# Minibinder variants against a bacterial sugar fermentation stimulation protein homolog

The target was a bacterial sugar fermentation stimulation protein homolog.

Target sequence: MQFKKELVHGRLIRRYKRFLTDVELDDGTQVLAHCTNSGSMKSCLEEGAEVYLSPVDDPKRKTQYTWEMIRINNNWVGINTSHPNKLAVEALQNNSITGLEGYAHIVPECKIQDSRLDIMAENEKETCFIEVKNVTLKEGPYALFPDAITSRGLKHLETLMRLKEEGYRAVMLYIIQRMDVELFAAAKTIDPAYAEALNRAVDKGVEVFPVQAEVSPTGIFLKRVLPFVQDNV

Starting binder sequence: GEEVIKQYNPEQQTFLRHFRDWAEDGGDISGVNATVDESDLDEDDDENLSAKDFMVLFKFIFGPDEDLQQIFKEVLQ

A model of the two together, with the target as the first chain:
Amino acid sequence: MQFKKELVHGRLIRRYKRFLTDVELDDGTQVLAHCTNSGSMKSCLEEGAEVYLSPVDDPKRKTQYTWEMIRINNNWVGINTSHPNKLAVEALQNNSITGLEGYAHIVPECKIQDSRLDIMAENEKETCFIEVKNVTLKEGPYALFPDAITSRGLKHLETLMRLKEEGYRAVMLYIIQRMDVELFAAAKTIDPAYAEALNRAVDKGVEVFPVQAEVSPTGIFLKRVLPFVQDNV
Amino acid sequence: GEEVIKQYNPEQQTFLRHFRDWAEDGGDISGVNATVDESDLDEDDDENLSAKDFMVLFKFIFGPDEDLQQIFKEVLQ
Repeated sequence: MQFKKELVHGRLIRRYKRFLTDVELDDGTQVLAHCTNSGSMKSCLEEGAEVYLSPVDDPKRKTQYTWEMIRINNNWVGINTSHPNKLAVEALQNNSITGLEGYAHIVPECKIQDSRLDIMAENEKETCFIEVKNVTLKEGPYALFPDAITSRGLKHLETLMRLKEEGYRAVMLYIIQRMDVELFAAAKTIDPAYAEALNRAVDKGVEVFPVQAEVSPTGIFLKRVLPFVQDNV
Repeated sequence: GEEVIKQYNPEQQTFLRHFRDWAEDGGDISGVNATVDESDLDEDDDENLSAKDFMVLFKFIFGPDEDLQQIFKEVLQ
């Protein structure tokens, strides 16, 4: 995706209450931005780091900007967690993910049984249920998920395993919003229950697509599928 | 439900879905009927958001003119 508006450059002052961000713009103006990322942001939160913000076209809001990205170790890391689902839908429509091509009907925000899944995609041959996760946690060459214990993420894996047993295609799609990683794994140290559940899901035939995005002030583009390392983190 | 969430922009939808998920996962919603003010924001950076925190954050992200109690009620339906 290309950004529709020119992004505004500044430096991070602080993030608080998960959703609020104080930023100093280049002209010295201090502004309030909305942080869409509700996670811990352990590897992408650094006081004084360069950031880019998107302007909000609603003068009545206190948050006049949305936080889009932060520069960490000379790499842009995407912060906006509202993008991964849209990027996934666009990629499915444009056949731009190898192995996830040829779906004629794509339904975002699908309710199935007692669960909500991010995407249902279907063609004449199959129905595919897809859960999308935002990934920004880095340890060495690894992109890791999750960045905090996630009982909801574990529940999504259990739903995908059940759907696979019922004869559907089931996919975990991890959108990695940073270019400074080479591999993907579950964050076993942070959430061992999630890591075990992901291993069980793969053993049952749930497919894993760790897709790396190129993040820059001009746009966010899905570039490549990274190797999934099942047992080494 | 999802119908009211879709009326907002993608960033606001993400906030409303997070509130819904929090409530469905056992969050204590007993405080959502209280009147709040932007000055009620506790700037302590804690990991656990309360119903009051969500209501104050809603005012920052959606603006003062939205009926937050009605919107939260409809999101949880």

All structures and binding changes were predicted by computation, and none was measured in the lab.

## p.Pro10Glu and p.Ile71Val

The predicted effect of p.Pro10Glu with p.Ile71Val on binding was favorable. In binder helix 2, Pro10 had only grazed target Ser82, whereas the longer, negatively charged Glu10 formed a salt bridge with target Lys86. Neighboring Glu11 gained hydrogen bonds to target His34 and Thr66 and a salt bridge with target Arg61. Position 71, in binder helix 6, made no lasting target contact before or after. Neither replacement was tested alone, and both were carried into the running best.

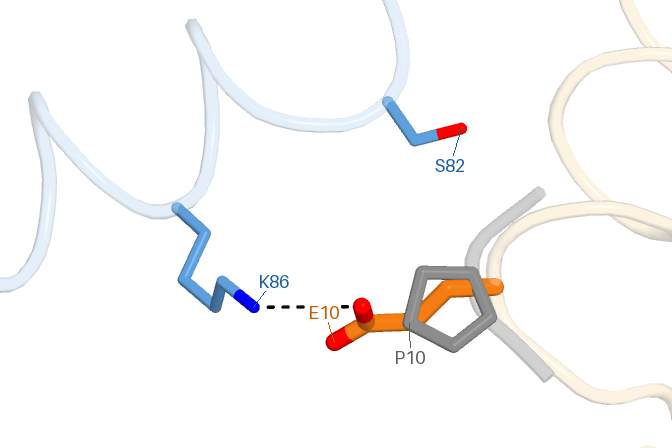
p.Pro10Glu is shown with the old side chain in gray, the new one in orange, and target Ser82 and Lys86 in blue. Only one of the repeated predictions is pictured each time, with dashes for its possible hydrogen bonds; the text goes by what most predictions agree on, which may be fewer bonds.

## p.His18Asn and p.Arg20Asn

With p.His18Asn and p.Arg20Asn, both in helix 2, the binder was expected to bind more tightly. Like the histidine, Asn18 lay against target Phe19 and Ser38 and hydrogen-bonded to the backbone of target Thr36, although the hydrogen bond to Ser38 was lost. Binder Arg20 had rested against target Arg116, bringing two positive charges together, while Asn20 made no stable contact. Either a better fit of the small amide at 18 or relief of repulsion at 20 could have helped. Both replacements were kept.

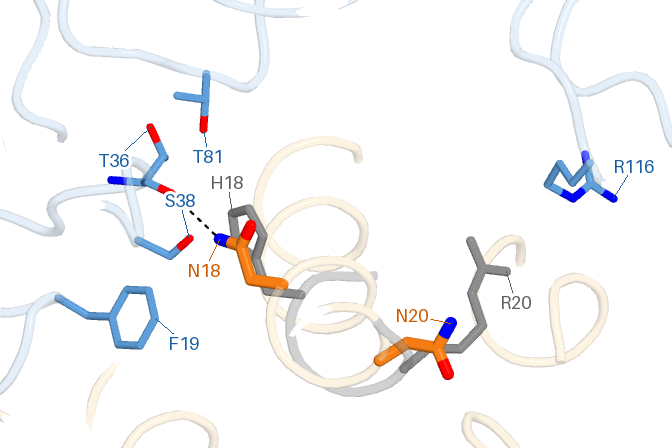
p.His18Asn and p.Arg20Asn are shown with target Phe19, Thr36, Ser38, Thr81 and Arg116.

## p.Asn20Arg

With p.Asn20Arg applied, binding was predicted to be maintained. The restored arginine again sat near target Arg116, at no evident cost. This suggested that the preceding gain had come mainly from binder Asn18 rather than from relieving repulsion. The running best kept Asn20.

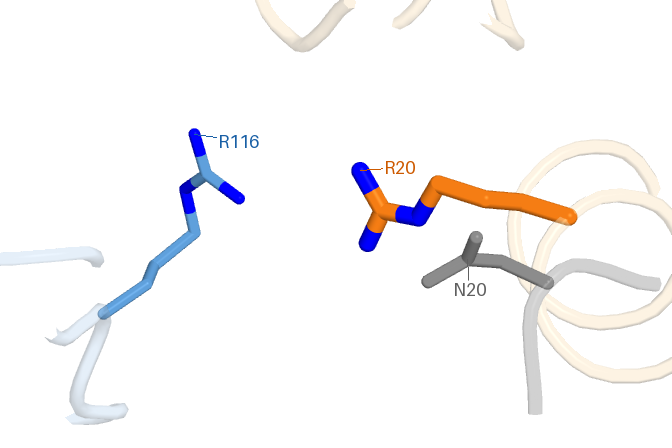
p.Asn20Arg is shown with target Arg116.

## p.Phe54Asp

In modelled binding, the p.Phe54Asp variant was impaired. Phe54, in binder helix 5, had packed against target Phe19. Aspartate exchanged that contact for a salt bridge with target Arg18, and binder Asp42 and Asp44 lost their bonds to target Lys17. An ion pair probably could not repay the loss of nonpolar packing around the target's aromatic ring. Phe54 was retained.

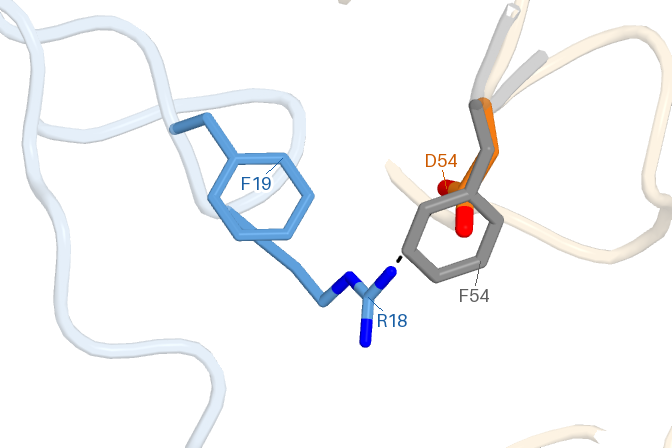
p.Phe54Asp is shown with target Arg18 and Phe19.

## p.Asp46Gln

The binder bearing p.Asp46Gln was predicted to stick to the target as well as the running best. Asp46, in a binder loop, had only brushed target Lys17, and the neutral glutamine found no lasting partner. There was apparently little to lose by removing this charge, and the replacement was not kept.

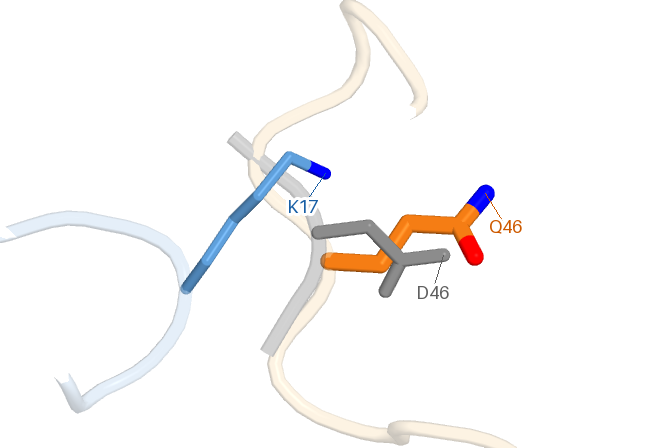
p.Asp46Gln is shown with target Lys17.

## p.Glu10His and p.Asp44Pro

Predicted affinity after p.Glu10His and p.Asp44Pro was unchanged. Binder His10 gave up the salt bridge with target Lys86 and scarcely reached target Ser82. In the binder loop, Pro44 lost the backbone hydrogen bond to target Lys17, but neighboring Glu43 gained one, which may have compensated. The Lys86 salt bridge appeared dispensable in this combination. Neither replacement was carried forward.

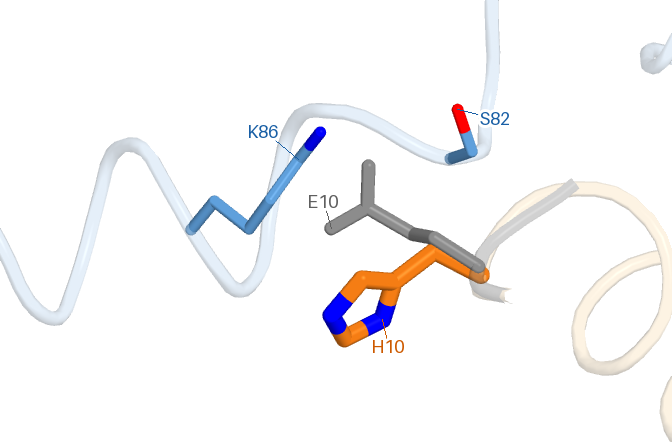
p.Glu10His is shown with target Ser82 and Lys86.

## p.Glu47Asp and p.Phe60Lys

The computed effect of p.Glu47Asp with p.Phe60Lys on binding was neutral. Binder loop residue 47 lost its backbone hydrogen bond to target Arg18. In binder helix 5, Phe60 had lain across target Leu20, Leu32 and Lys62, and lysine kept only the Leu20 contact. Its long aliphatic stem may have partly stood in for the ring, and new salt bridges from binder Lys6 to target Glu109 and binder Glu24 to target Arg152 may have offset the rest. The running best stayed as it was.

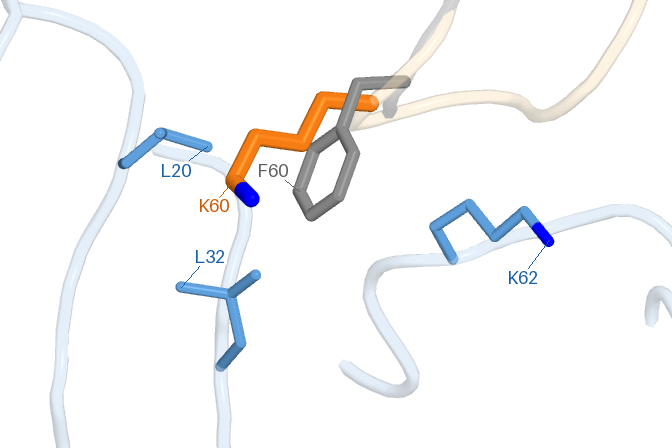
p.Phe60Lys is shown with target Leu20, Leu32 and Lys62.

## p.Glu47Arg

With p.Glu47Arg, the binder was expected to bind just as tightly. The new positive charge lay near target Arg15, but the backbone hydrogen bond to target Arg18 survived, and binder Glu43 gained a salt bridge with target Arg14. A contact made through the main chain can be indifferent to side-chain charge, which may explain the tolerance. Glu47 was retained.

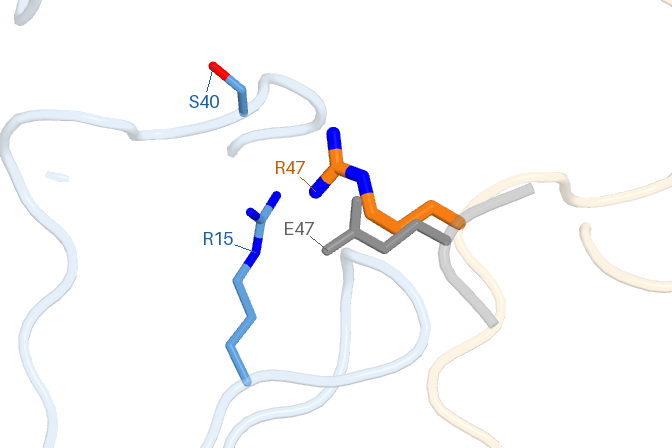
p.Glu47Arg is shown with target Arg15 and Ser40.

## p.Glu10Pro and p.Glu11Asp

With p.Glu10Pro and p.Glu11Asp applied to helix 2, modelled binding was maintained. Binder Asp11, one methylene shorter than glutamate, still bonded to target His34 and Arg61 but no longer reached target Thr36 or Thr66. Restoring proline at binder position 10 removed the salt bridge with target Lys86, casting further doubt on that bridge as the source of the first variant's gain. Neither replacement was kept.

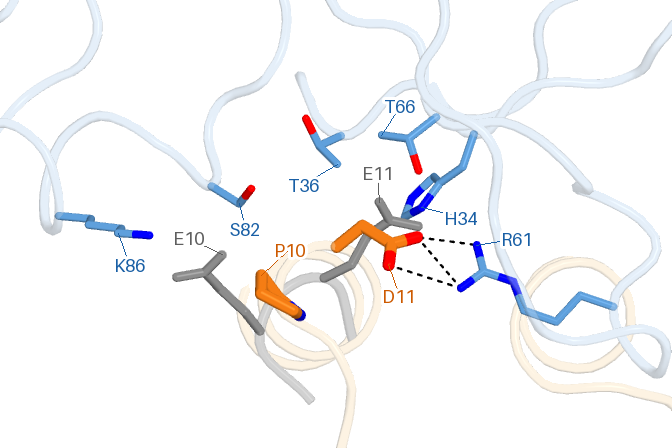
p.Glu11Asp and p.Glu10Pro are shown with target His34, Thr36, Arg61, Thr66, Ser82 and Lys86.

## p.Glu38Gly and p.Asp46Glu

In predicted binding, the variant with p.Glu38Gly and p.Asp46Glu was unchanged. Glycine in binder helix 4 removed a salt bridge with target Lys62. In the binder loop, the longer Glu46 settled against target Tyr16 and Lys17 and hydrogen-bonded to the Lys17 backbone. The loss and the gain may have cancelled, or both may have mattered little. The pair was not carried forward.

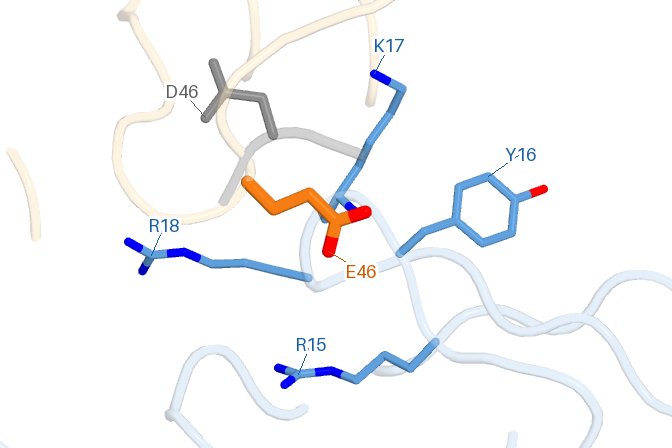
p.Asp46Glu is shown with target Arg15, Tyr16, Lys17 and Arg18.

## p.Gly63Arg

The binder bearing p.Gly63Arg was computed to hold the target as well as the running best. Gly63, in the loop after binder helix 5, had made only glancing contact with target Lys60. Arginine leaned on target Lys62, adding contact but pairing like charges. Binder Asp65 gained a salt bridge with target Lys60 as binder Glu38 lost its bridge to Lys62, so the changes plausibly balanced. Gly63 was retained.

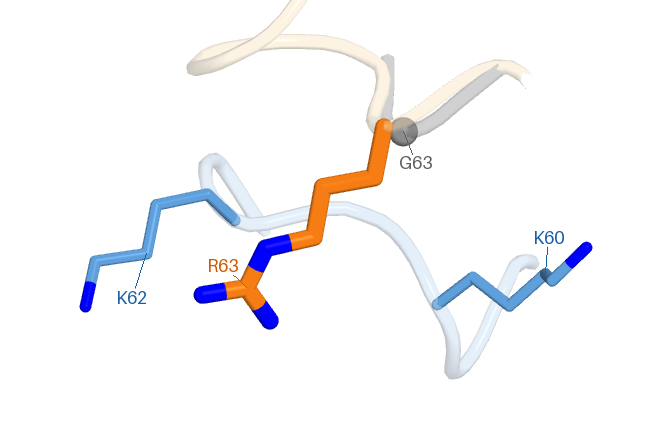
p.Gly63Arg is shown with target Lys60 and Lys62.

## p.Asp45Trp and p.Ile61Tyr

Predicted affinity after p.Asp45Trp and p.Ile61Tyr was greatly reduced. Binder loop residue Asp45 had rested on target Tyr16 and hydrogen-bonded to the backbone of target Lys17. Ile61, in binder helix 5, had fitted among target Leu20, His34 and Thr63. The variant could not be placed reliably on the target, so its contacts were unknown. Either aromatic side chain might have been too bulky for its site, and both were rejected.

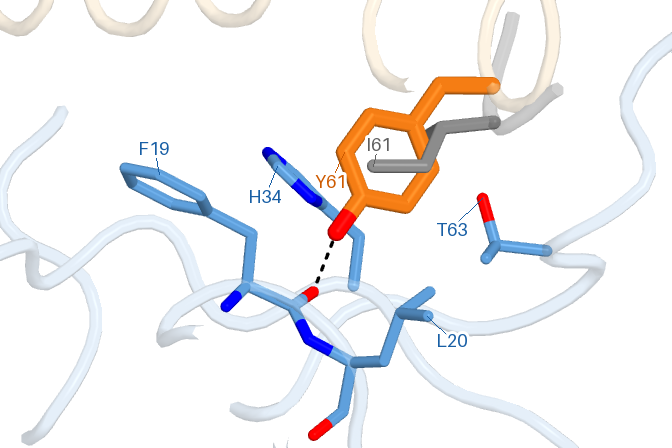
p.Ile61Tyr is shown with target Phe19, Leu20, His34 and Thr63.

## p.Glu2Gln and p.Glu10Gln

Together, p.Glu2Gln and p.Glu10Gln had no appreciable effect on predicted binding. In binder helix 1, Gln2 replaced a like-charge approach to target Glu109 with a hydrogen bond to its backbone and stayed against target Arg116. Binder Gln10 traded the salt bridge with target Lys86 for a hydrogen bond to the backbone of target Ser82. Neutral amides seemed to serve about as well as the two acids, which remained in the running best.

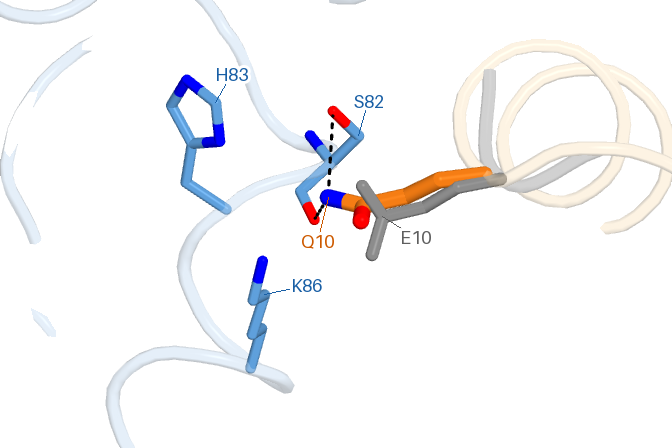
p.Glu10Gln is shown with target Ser82, His83 and Lys86.

## p.Phe15Glu and p.Asp45Trp

With p.Phe15Glu and p.Asp45Trp, the binder was expected to bind far less tightly, and no trustworthy bound arrangement emerged. Phe15, in binder helix 2, had packed against target Phe19, a nonpolar partner poorly suited to a carboxylate. Tryptophan again replaced the aspartate that had met target Tyr16 and Lys17. Its presence in both severe losses made Trp45 suspect, but it was never tested alone. Neither replacement was kept.

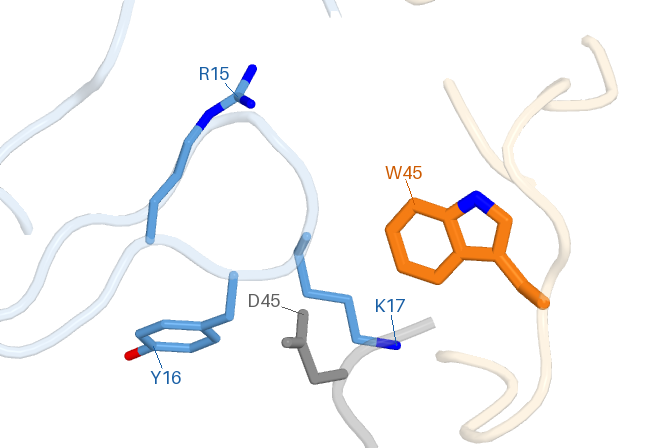
p.Asp45Trp is shown with target Arg15, Tyr16 and Lys17, the variant being overlaid on the earlier design's pose.

## p.Ile61Leu

With p.Ile61Leu applied, binding was predicted to be reduced. Leucine kept the packing against target Leu20, His34 and Thr63 and the backbone hydrogen bonds with target Lys62 and Thr63, so its own contacts did not explain the result. Binder Glu11, however, lost its packing against target His34 and Thr36. The different branching of leucine may have disturbed the fit around His34, which both binder residues touched. Ile61 was retained.

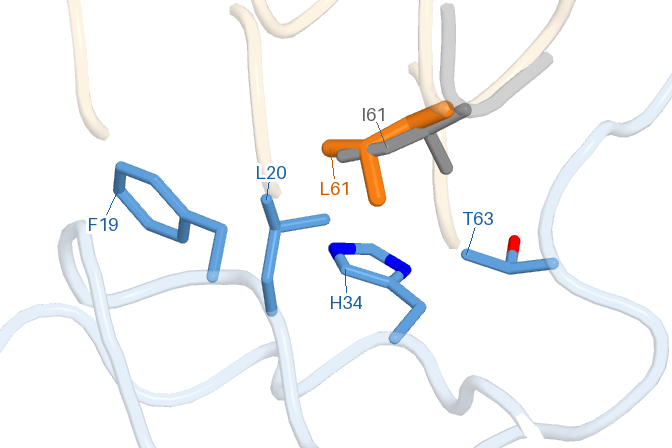
p.Ile61Leu is shown with target Phe19, Leu20, His34 and Thr63.

## p.Asp44Val

In modelled binding, the p.Asp44Val variant was improved. Binder loop residue 44 kept its backbone hydrogen bond to target Lys17 and now also packed against that residue. Binder Leu41 gained a backbone hydrogen bond to the same lysine and binder Asp46 closed in on it, although binder Glu38 and Asp42 lost salt bridges. Valine probably suited the lysine's hydrocarbon stem and helped the loop settle around it. This variant became the running best.

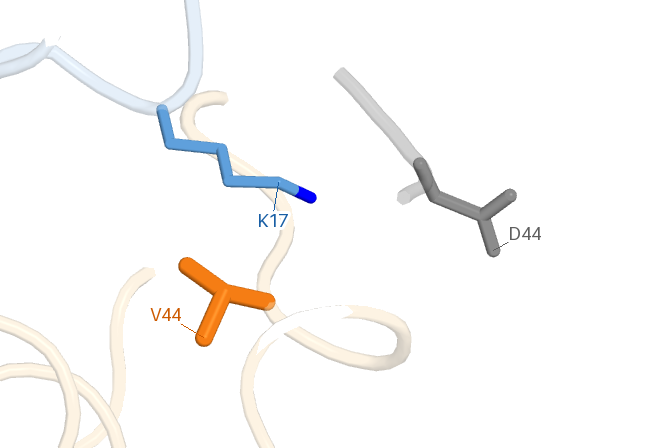
p.Asp44Val is shown with target Lys17, the old binder being overlaid on the new pose.

## p.Phe15Met and p.Asp46Met

The binder bearing p.Phe15Met and p.Asp46Met was predicted to stick less well than the running best. Binder Met15 still touched target Phe19, and Met46 still lay against target Lys17 and Arg18 but lost the backbone hydrogen bond to Arg18. Along binder helix 2, Asn18 and Asp25 lost hydrogen bonds to the backbones of target Thr36 and Ser151, respectively. A flexible methionine may have seated that helix less firmly than phenylalanine, though the two replacements could not be separated. Both were dropped.

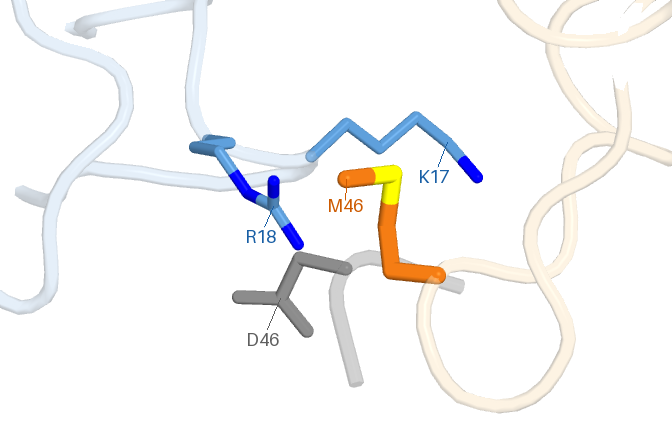
p.Asp46Met is shown with target Lys17 and Arg18.

## The resulting design

The best design overall carried p.Pro10Glu, p.His18Asn, p.Arg20Asn, p.Asp44Val and p.Ile71Val. It ranked far above the starting binder in predicted binding, and its interface was modelled with confidence.

Final binder sequence: GEEVIKQYNEEQQTFLRNFNDWAEDGGDISGVNATVDESDLDEVDDENLSAKDFMVLFKFIFGPDEDLQQVFKEVLQ

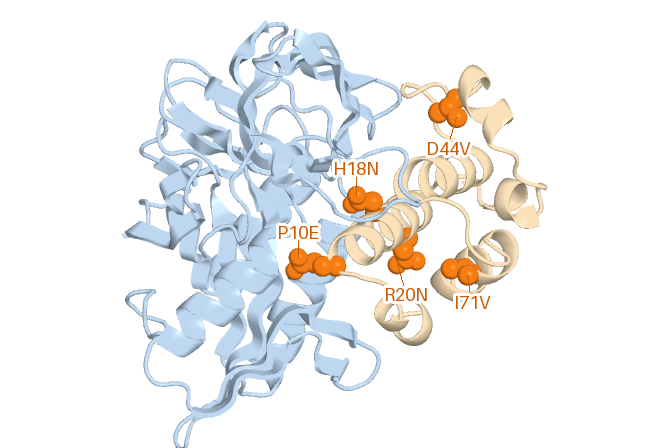
The whole final complex is shown with the target in pale blue, the binder in pale orange, and side chains that differ from the start as orange spheres.

## What the predictions favored

The predictions favored nonpolar packing around target Phe19, Leu20 and His34. Phenylalanines at binder positions 15 and 54 met Phe19, Leu57 spanned Phe19 and Leu20, and isoleucine was preferred even to leucine at binder position 61. Valine at binder position 44 did better than aspartate against target Lys17, apparently by adding packing to a backbone hydrogen bond.

Binder helix 2 supplied most of the polar contacts. An acid at position 11 engaged target His34 and Arg61, and asparagine, bonded to the backbone of target Thr36, seemed preferable to histidine at position 18. Binder Arg17 paired with target Glu109, and binder Asp21 and Asp25 with target Arg152, although these three were never varied. Binder positions 2, 10, 20, 38, 46, 47, 60 and 63 each tolerated at least one replacement, several only as part of a pair.

The clearest changes to avoid were aspartate at binder position 54 and leucine at 61. Paired replacements also argued against tryptophan at 45, tyrosine at 61, glutamate or methionine at 15, and methionine at 46, without isolating any of them. Overall, the predictions favored well-fitted nonpolar side chains and backbone hydrogen bonds over additional salt bridges.